Student: The target is a ribosomal subunit interface protein from candidate phyla bacteria.

Target sequence: MEKNITLKEVTITPTRRERIEKKIDKLEKFFDNIISVNVLLEKDNTRYIAEIRTHLGHKTITAKKQAYNLSAAIDNVYKKIKREISEYKTRIRKK

Starting nanobody, numbered sequentially along the chain: QVQLQESGGGLVQAGGSLRLSCTYSGQRFRPNYVGWFRQAPGKERETVATIDTDFGTTQYADAVKGRFTISRDNAKDTVYLEMNSLKPEDTAVYYCASAGWLSRRRRFTNWGQGTQVTVSS

This is the structural model for those sequences.
Amino acid sequence: MEKNITLKEVTITPTRRERIEKKIDKLEKFFDNIISVNVLLEKDNTRYIAEIRTHLGHKTITAKKQAYNLSAAIDNVYKKIKREISEYKTRIRKK
Amino acid sequence: QVQLQESGGGLVQAGGSLRLSCTYSGQRFRPNYVGWFRQAPGKERETVATIDTDFGTTQYADAVKGRFTISRDNAKDTVYLEMNSLKPEDTAVYYCASAGWLSRRRRFTNWGQGTQVTVSS
Repeated sequence: MEKNITLKEVTITPTRRERIEKKIDKLEKFFDNIISVNVLLEKDNTRYIAEIRTHLGHKTITAKKQAYNLSAAIDNVYKKIKREISEYKTRIRKK
Repeated sequence: QVQLQESGGGLVQAGGSLRLSCTYSGQRFRPNYVGWFRQAPGKERETVATIDTDFGTTQYADAVKGRFTISRDNAKDTVYLEMNSLKPEDTAVYYCASAGWLSRRRRFTNWGQGTQVTVSS
């Protein structure tokens, strides 16, 4: 699984980036056949925007969340992408 | 996907200096790690230097420590390799490559086309 985190107008510590990386790595434990995960963290005025784009071969799933706190934006987008991948995988298994 | 383009190769006399550039232009997603690699004729490709583009943390092959410097300029989406005190054994095709974050082993999956560096006696 290829993984990348891009920071735009956002500063984090190496420890914080490592924690985010570990959270995203958990997607491999829940789902097989994830080809790539790209994470974008940016700040727009007073809000943090977190986006996760996953490539699953024939499908790309993108989730995006905003919050006034970076941790909240990350937690919310992770929860959303995990749910959307899960729903997609369940759907294709029933076929 | 990140596209990488090397530049700055050429012919230089032993003891000379050269600066290579690796540009990953226009991409929404910046690579977390960029590395320089080299391959001389009949030899395996080897790591020269790597850099974490966010924090600037570097690693070097023993053969180039003290002579080569890797750096980044995120405003220009560019990573540099400054090569000083060049030796004929530094002659090789130099490749730029990028990777996302790595677990225990670095895997560079996006590669440039390479640029020739030739160091004459």

Tutor: All the structures and binding outcomes here are computed, and none is measured.

Student: Is the binder's F55→Y expected to keep, gain or lose binding?

Tutor: It is likely to lose binding. F55, in CDR2, rests against the target's T13, P14 and R17, and the tyrosine variant has no reliable pose. The added hydroxyl may be hard to accommodate there.

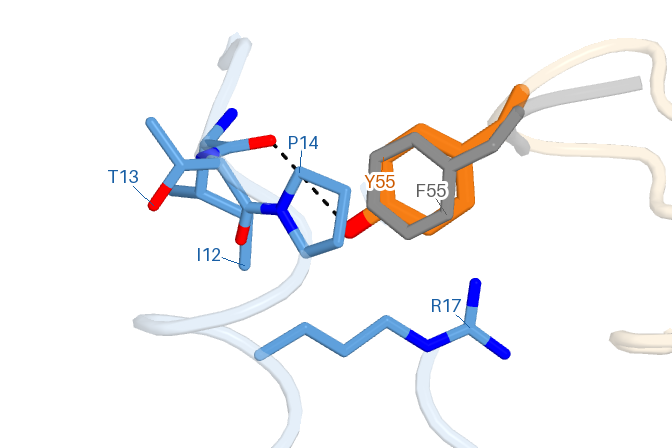
F55→Y near target T13, P14 and R17, with the old side chain gray, the new one orange and target residues blue. In every panel, a dashed line is a polar contact in that particular model; only those that persist from model to model count as bonds in the text.

Student: Does R30→K/N32→E, in CDR1, compromise binding relative to the baseline?

Tutor: Yes, the prediction is weaker. R30 makes backbone hydrogen bonds to target N4 and T6, while N32 bonds to N4 and the backbone of I5. The variant cannot be placed confidently, and this step cannot separate the two mutations.

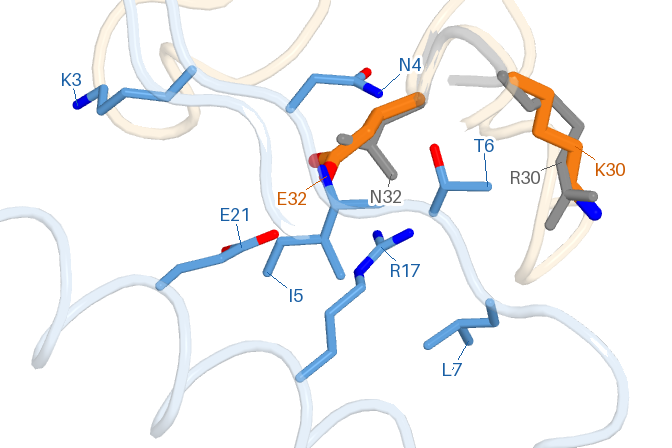
R30→K/N32→E, overlaid on the baseline pose, near target N4, I5 and T6.

Student: How would you characterise W101→N, in CDR3?

Tutor: Unfavourable: predicted binding suffers. W101 pairs backbones with target K3, lies against K3, N4, I5, E21 and I24, and hydrogen-bonds to D25. Asparagine leaves the pose uncertain, probably because it cannot cover that much strand and helix.

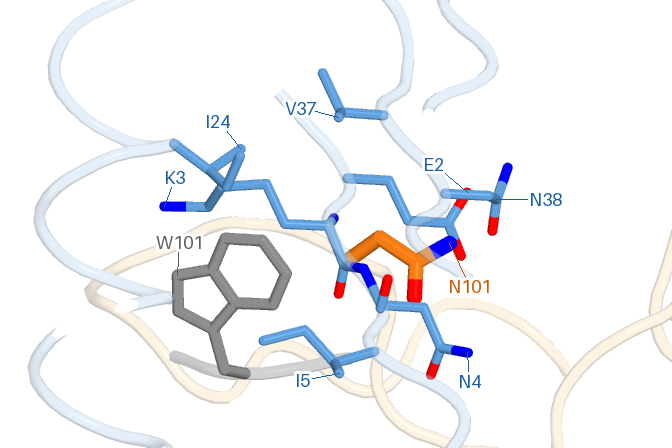
W101→N, overlaid on the baseline pose, near target K3, N4, I5 and I24.

Student: Your verdict on F55→D: tighter, looser or the same?

Tutor: Looser in the model, with no dependable pose. Aspartate might pair with target R17, but it gives up the ring against P14. Taken with tyrosine, this suggests a preference for a nonpolar side chain.

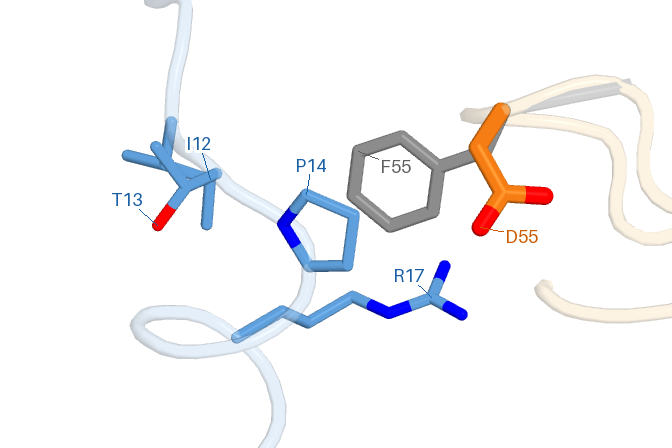
F55→D, overlaid on the baseline pose, near target T13, P14 and R17.

Student: Could P31→H cost the binder some grip?

Tutor: Yes, the predicted grip loosens, and the pose becomes uncertain. P31 only grazes target N4, so contacts explain little. Proline's rigidity may hold CDR1 in shape.

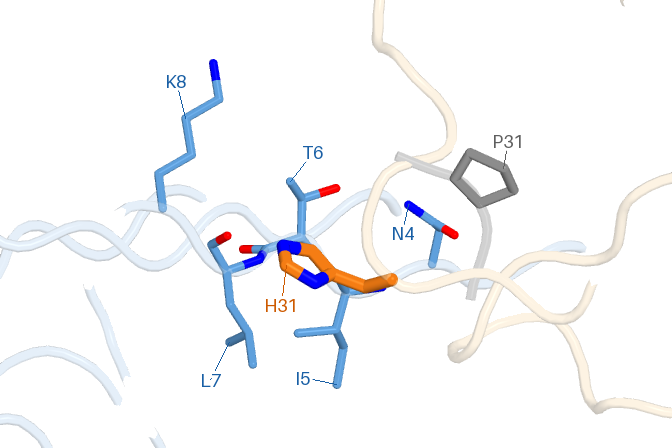
P31→H, overlaid on the baseline pose, near target N4, I5 and T6.

Student: Should N32→F keep, gain or lose binding?

Tutor: A loss is predicted, and no convincing pose emerges. N32's small amide sits against the target strand at N4 and I5. Phenylalanine is bulkier, and its ring cannot make the same hydrogen bonds.

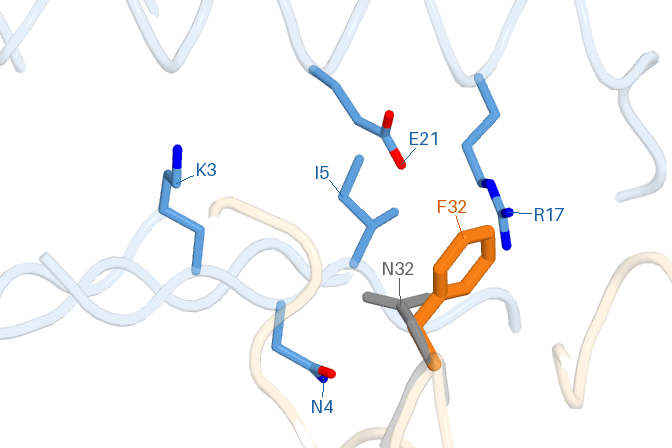
N32→F, overlaid on the baseline pose, near target K3, N4 and I5.

Student: Does R28→Q, in CDR1, compromise binding?

Tutor: Yes, according to the model, which cannot settle on a pose. R28 forms a salt bridge with target E51, despite the positive R53 and K64 nearby. Neutral glutamine removes both attraction and repulsion, so the attraction seems to matter more.

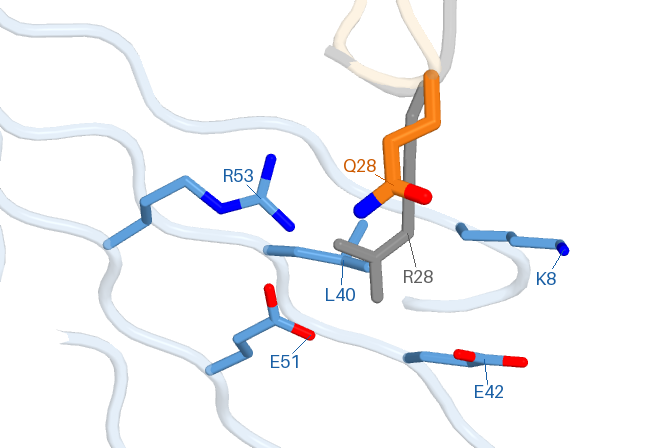
R28→Q near target L40, E51 and R53.

Student: What is the effect of T53→L/D54→L, in CDR2?

Tutor: Strongly favourable: predicted binding improves greatly, and this becomes the baseline. Position 53 makes no consistent contact before or after. Position 54 trades a salt bridge with target R17 for nonpolar contact with I5, L7 and R17. That may outweigh the contacts lost with target V39, N4 and T13, although the two mutations share the result.

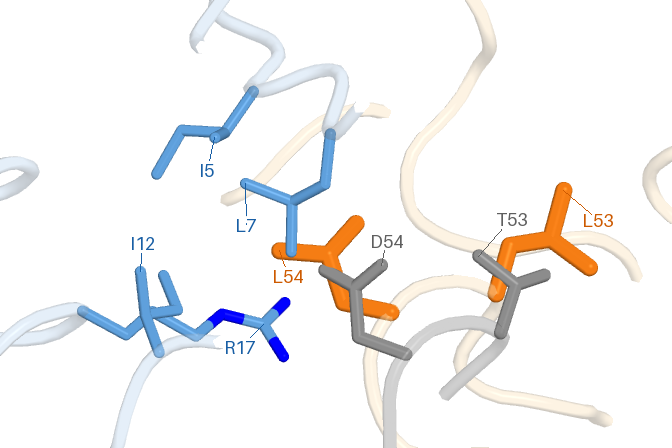
T53→L/D54→L near target I5, L7 and R17.

Student: Tighter, looser or the same with L53→I/L54→D?

Tutor: Much looser, the model says. I53 also stays clear of the target. D54 regains the R17 salt bridge and touches L7, but loses I5, and binder N32 loses its backbone bond to N4. Charge looks a poor substitute for nonpolar contact, though again two residues change.

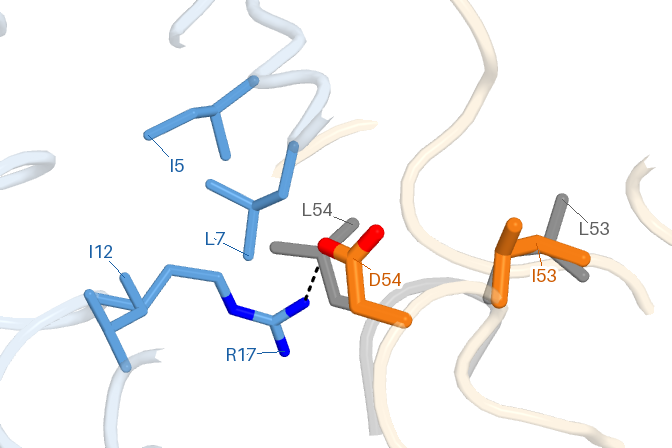
L53→I/L54→D near target I5, L7 and R17.

Student: Could N32→Y weaken the grip?

Tutor: Yes, the predicted grip loosens sharply, with no trustworthy pose. Tyrosine can hydrogen-bond, but its hydroxyl lies beyond a large ring, probably too far out to replace asparagine's bond to the backbone of target I5.

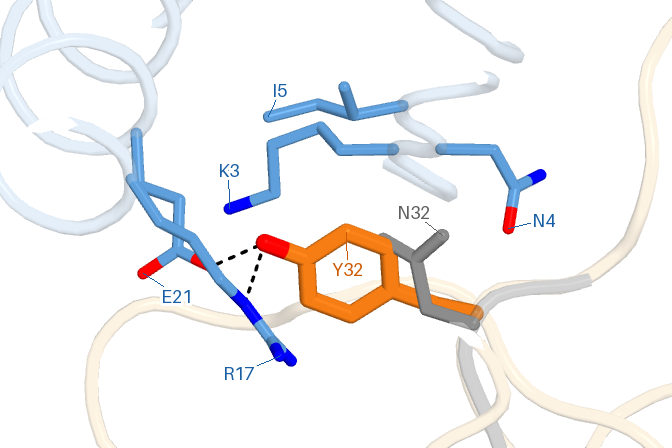
N32→Y near target K3, N4 and I5.

Student: Is N32→T likely to keep, gain or lose binding?

Tutor: Likely to lose it. Threonine still hydrogen-bonds to target N4 and the I5 backbone, but no longer nestles against N4. Being small and polar is apparently insufficient, and asparagine's exact shape may matter.

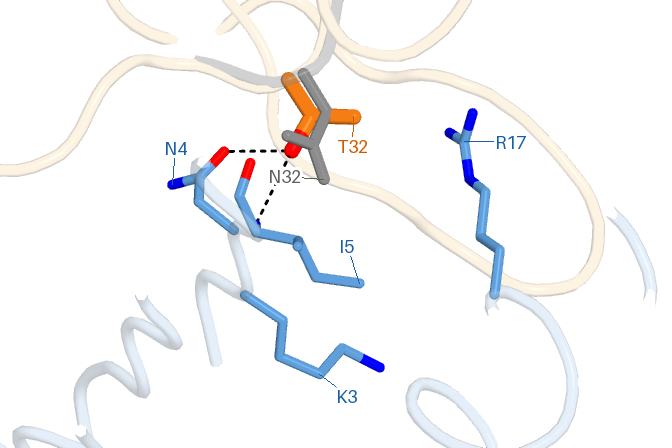
N32→T near target N4 and I5.

Student: Does L102→R, in CDR3, compromise binding?

Tutor: No, it is a predicted improvement and joins the baseline. L102 has no lasting contact with the target, and arginine only brings a like charge near target K3. The contacts do not explain the gain.

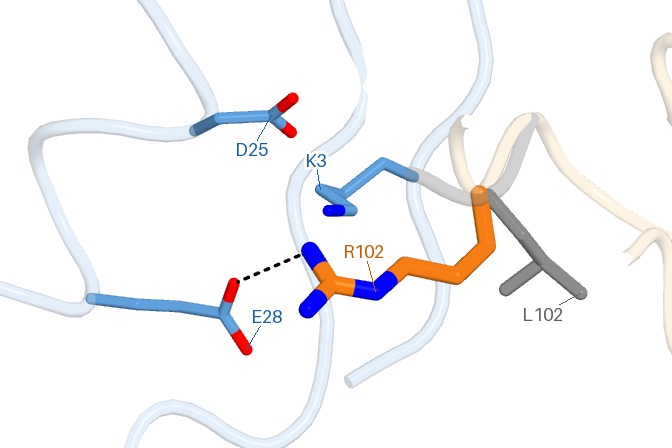
L102→R near target K3, D25 and E28.

Student: How would you characterise P31→E?

Tutor: Very unfavourable: modelled binding falls steeply, and the pose is unresolved. As with histidine, losing proline may relax the loop that presents binder R30 and N32 to the target strand.

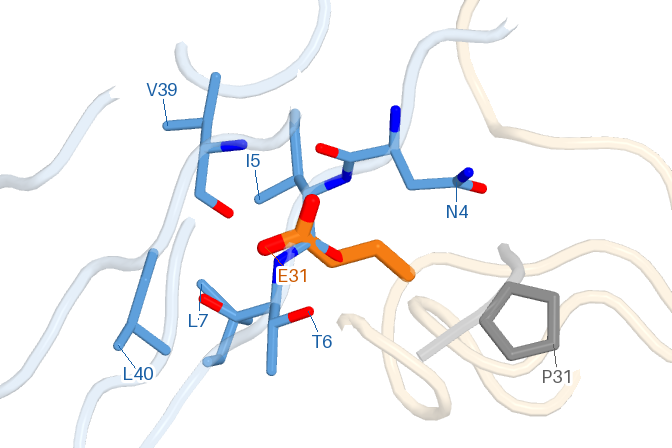
P31→E, overlaid on the baseline pose, near target N4, I5 and T6.

Student: And your verdict on L54→N?

Tutor: Far looser, by prediction. Asparagine touches target L7 and adds a hydrogen bond to the I5 backbone, but loses leucine's close fit against I5 and R17. With position 53 unchanged, this shows L54 mattering in its own right, probably by covering that nonpolar patch.

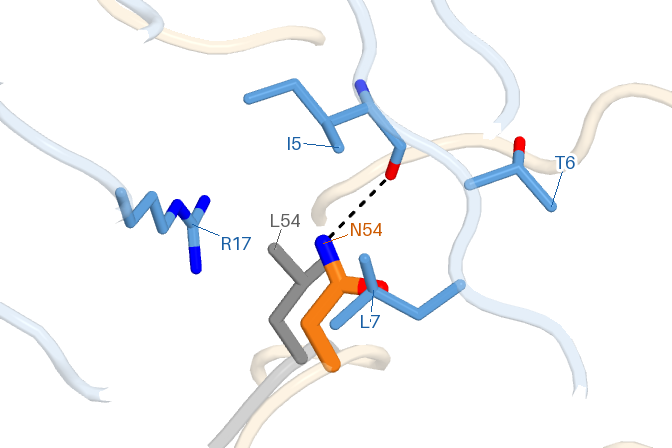
L54→N near target I5, L7 and R17.

Student: Could F29→D, in CDR1, cost some grip?

Tutor: Yes, a great deal in the prediction, and no pose is well supported. F29 lies across the target's sheet at N38, L40 and R53. Aspartate could attract R53, but is probably too small and polar to cover L40.

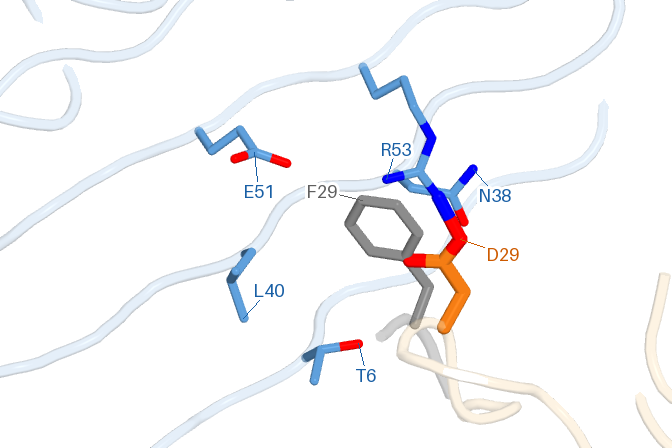
F29→D, overlaid on the baseline pose, near target N38, L40 and R53.

Student: Is R30→K alone expected to keep, gain or lose binding?

Tutor: It is expected to gain, and it enters the baseline. Lysine keeps the backbone bond and side contact with target T6 but drops arginine's bond to the L7 backbone. Binder N32 now also leans on I5, perhaps reflecting a better-seated loop. This hints that N32→E drove the earlier paired loss, though the baseline has since changed.

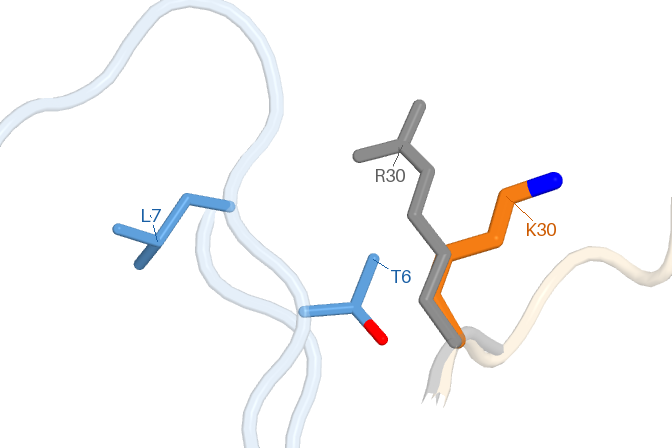
R30→K near target T6 and L7.

Student: Does D52→E, in CDR2, compromise binding?

Tutor: Yes, severely in the model. The salt bridge to target R17 survives, but binder Y33 loses its hydrogen bond to R17, and W101 loses I24 and D25. The longer side chain may shift the binder against the helix.

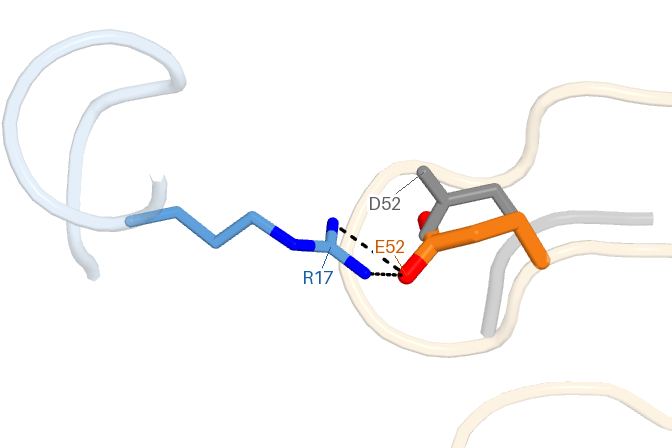
D52→E near target R17.

Student: Which design comes out best overall?

Tutor: The one carrying R30→K/T53→L/D54→L/L102→R. It has a confidently modelled interface and is predicted to bind far better than the start.

Final sequence: QVQLQESGGGLVQAGGSLRLSCTYSGQRFKPNYVGWFRQAPGKERETVATIDLLFGTTQYADAVKGRFTISRDNAKDTVYLEMNSLKPEDTAVYYCASAGWRSRRRRFTNWGQGTQVTVSS

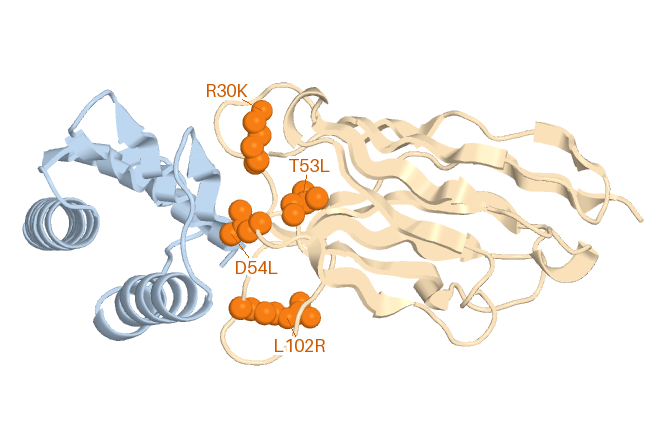
The final complex, with the target pale blue, the binder pale orange and side chains that differ from the start as orange spheres.

Student: What does this target want from a binder?

Tutor: The predictions favour hydrogen bonds along the target's K3 to T6 strand, supplied by binder K30, N32 and W101, with P31 probably shaping CDR1. They favour nonpolar cover from L54 over target I5 and L7, F29 over L40, F55 against P14, and the large W101 reaching I24.

Charge works best in particular places: binder R28 opposite target E51, and the short D52, supported by Y33, opposite R17. R102 is also favoured, for unclear reasons.

The predictions argue against polar replacements at binder positions 29, 54, 55 and 101, against replacing P31 or N32, and against neutralising R28 or lengthening D52. An extra salt bridge or hydrogen bond does not appear to repay the loss of a good nonpolar fit here.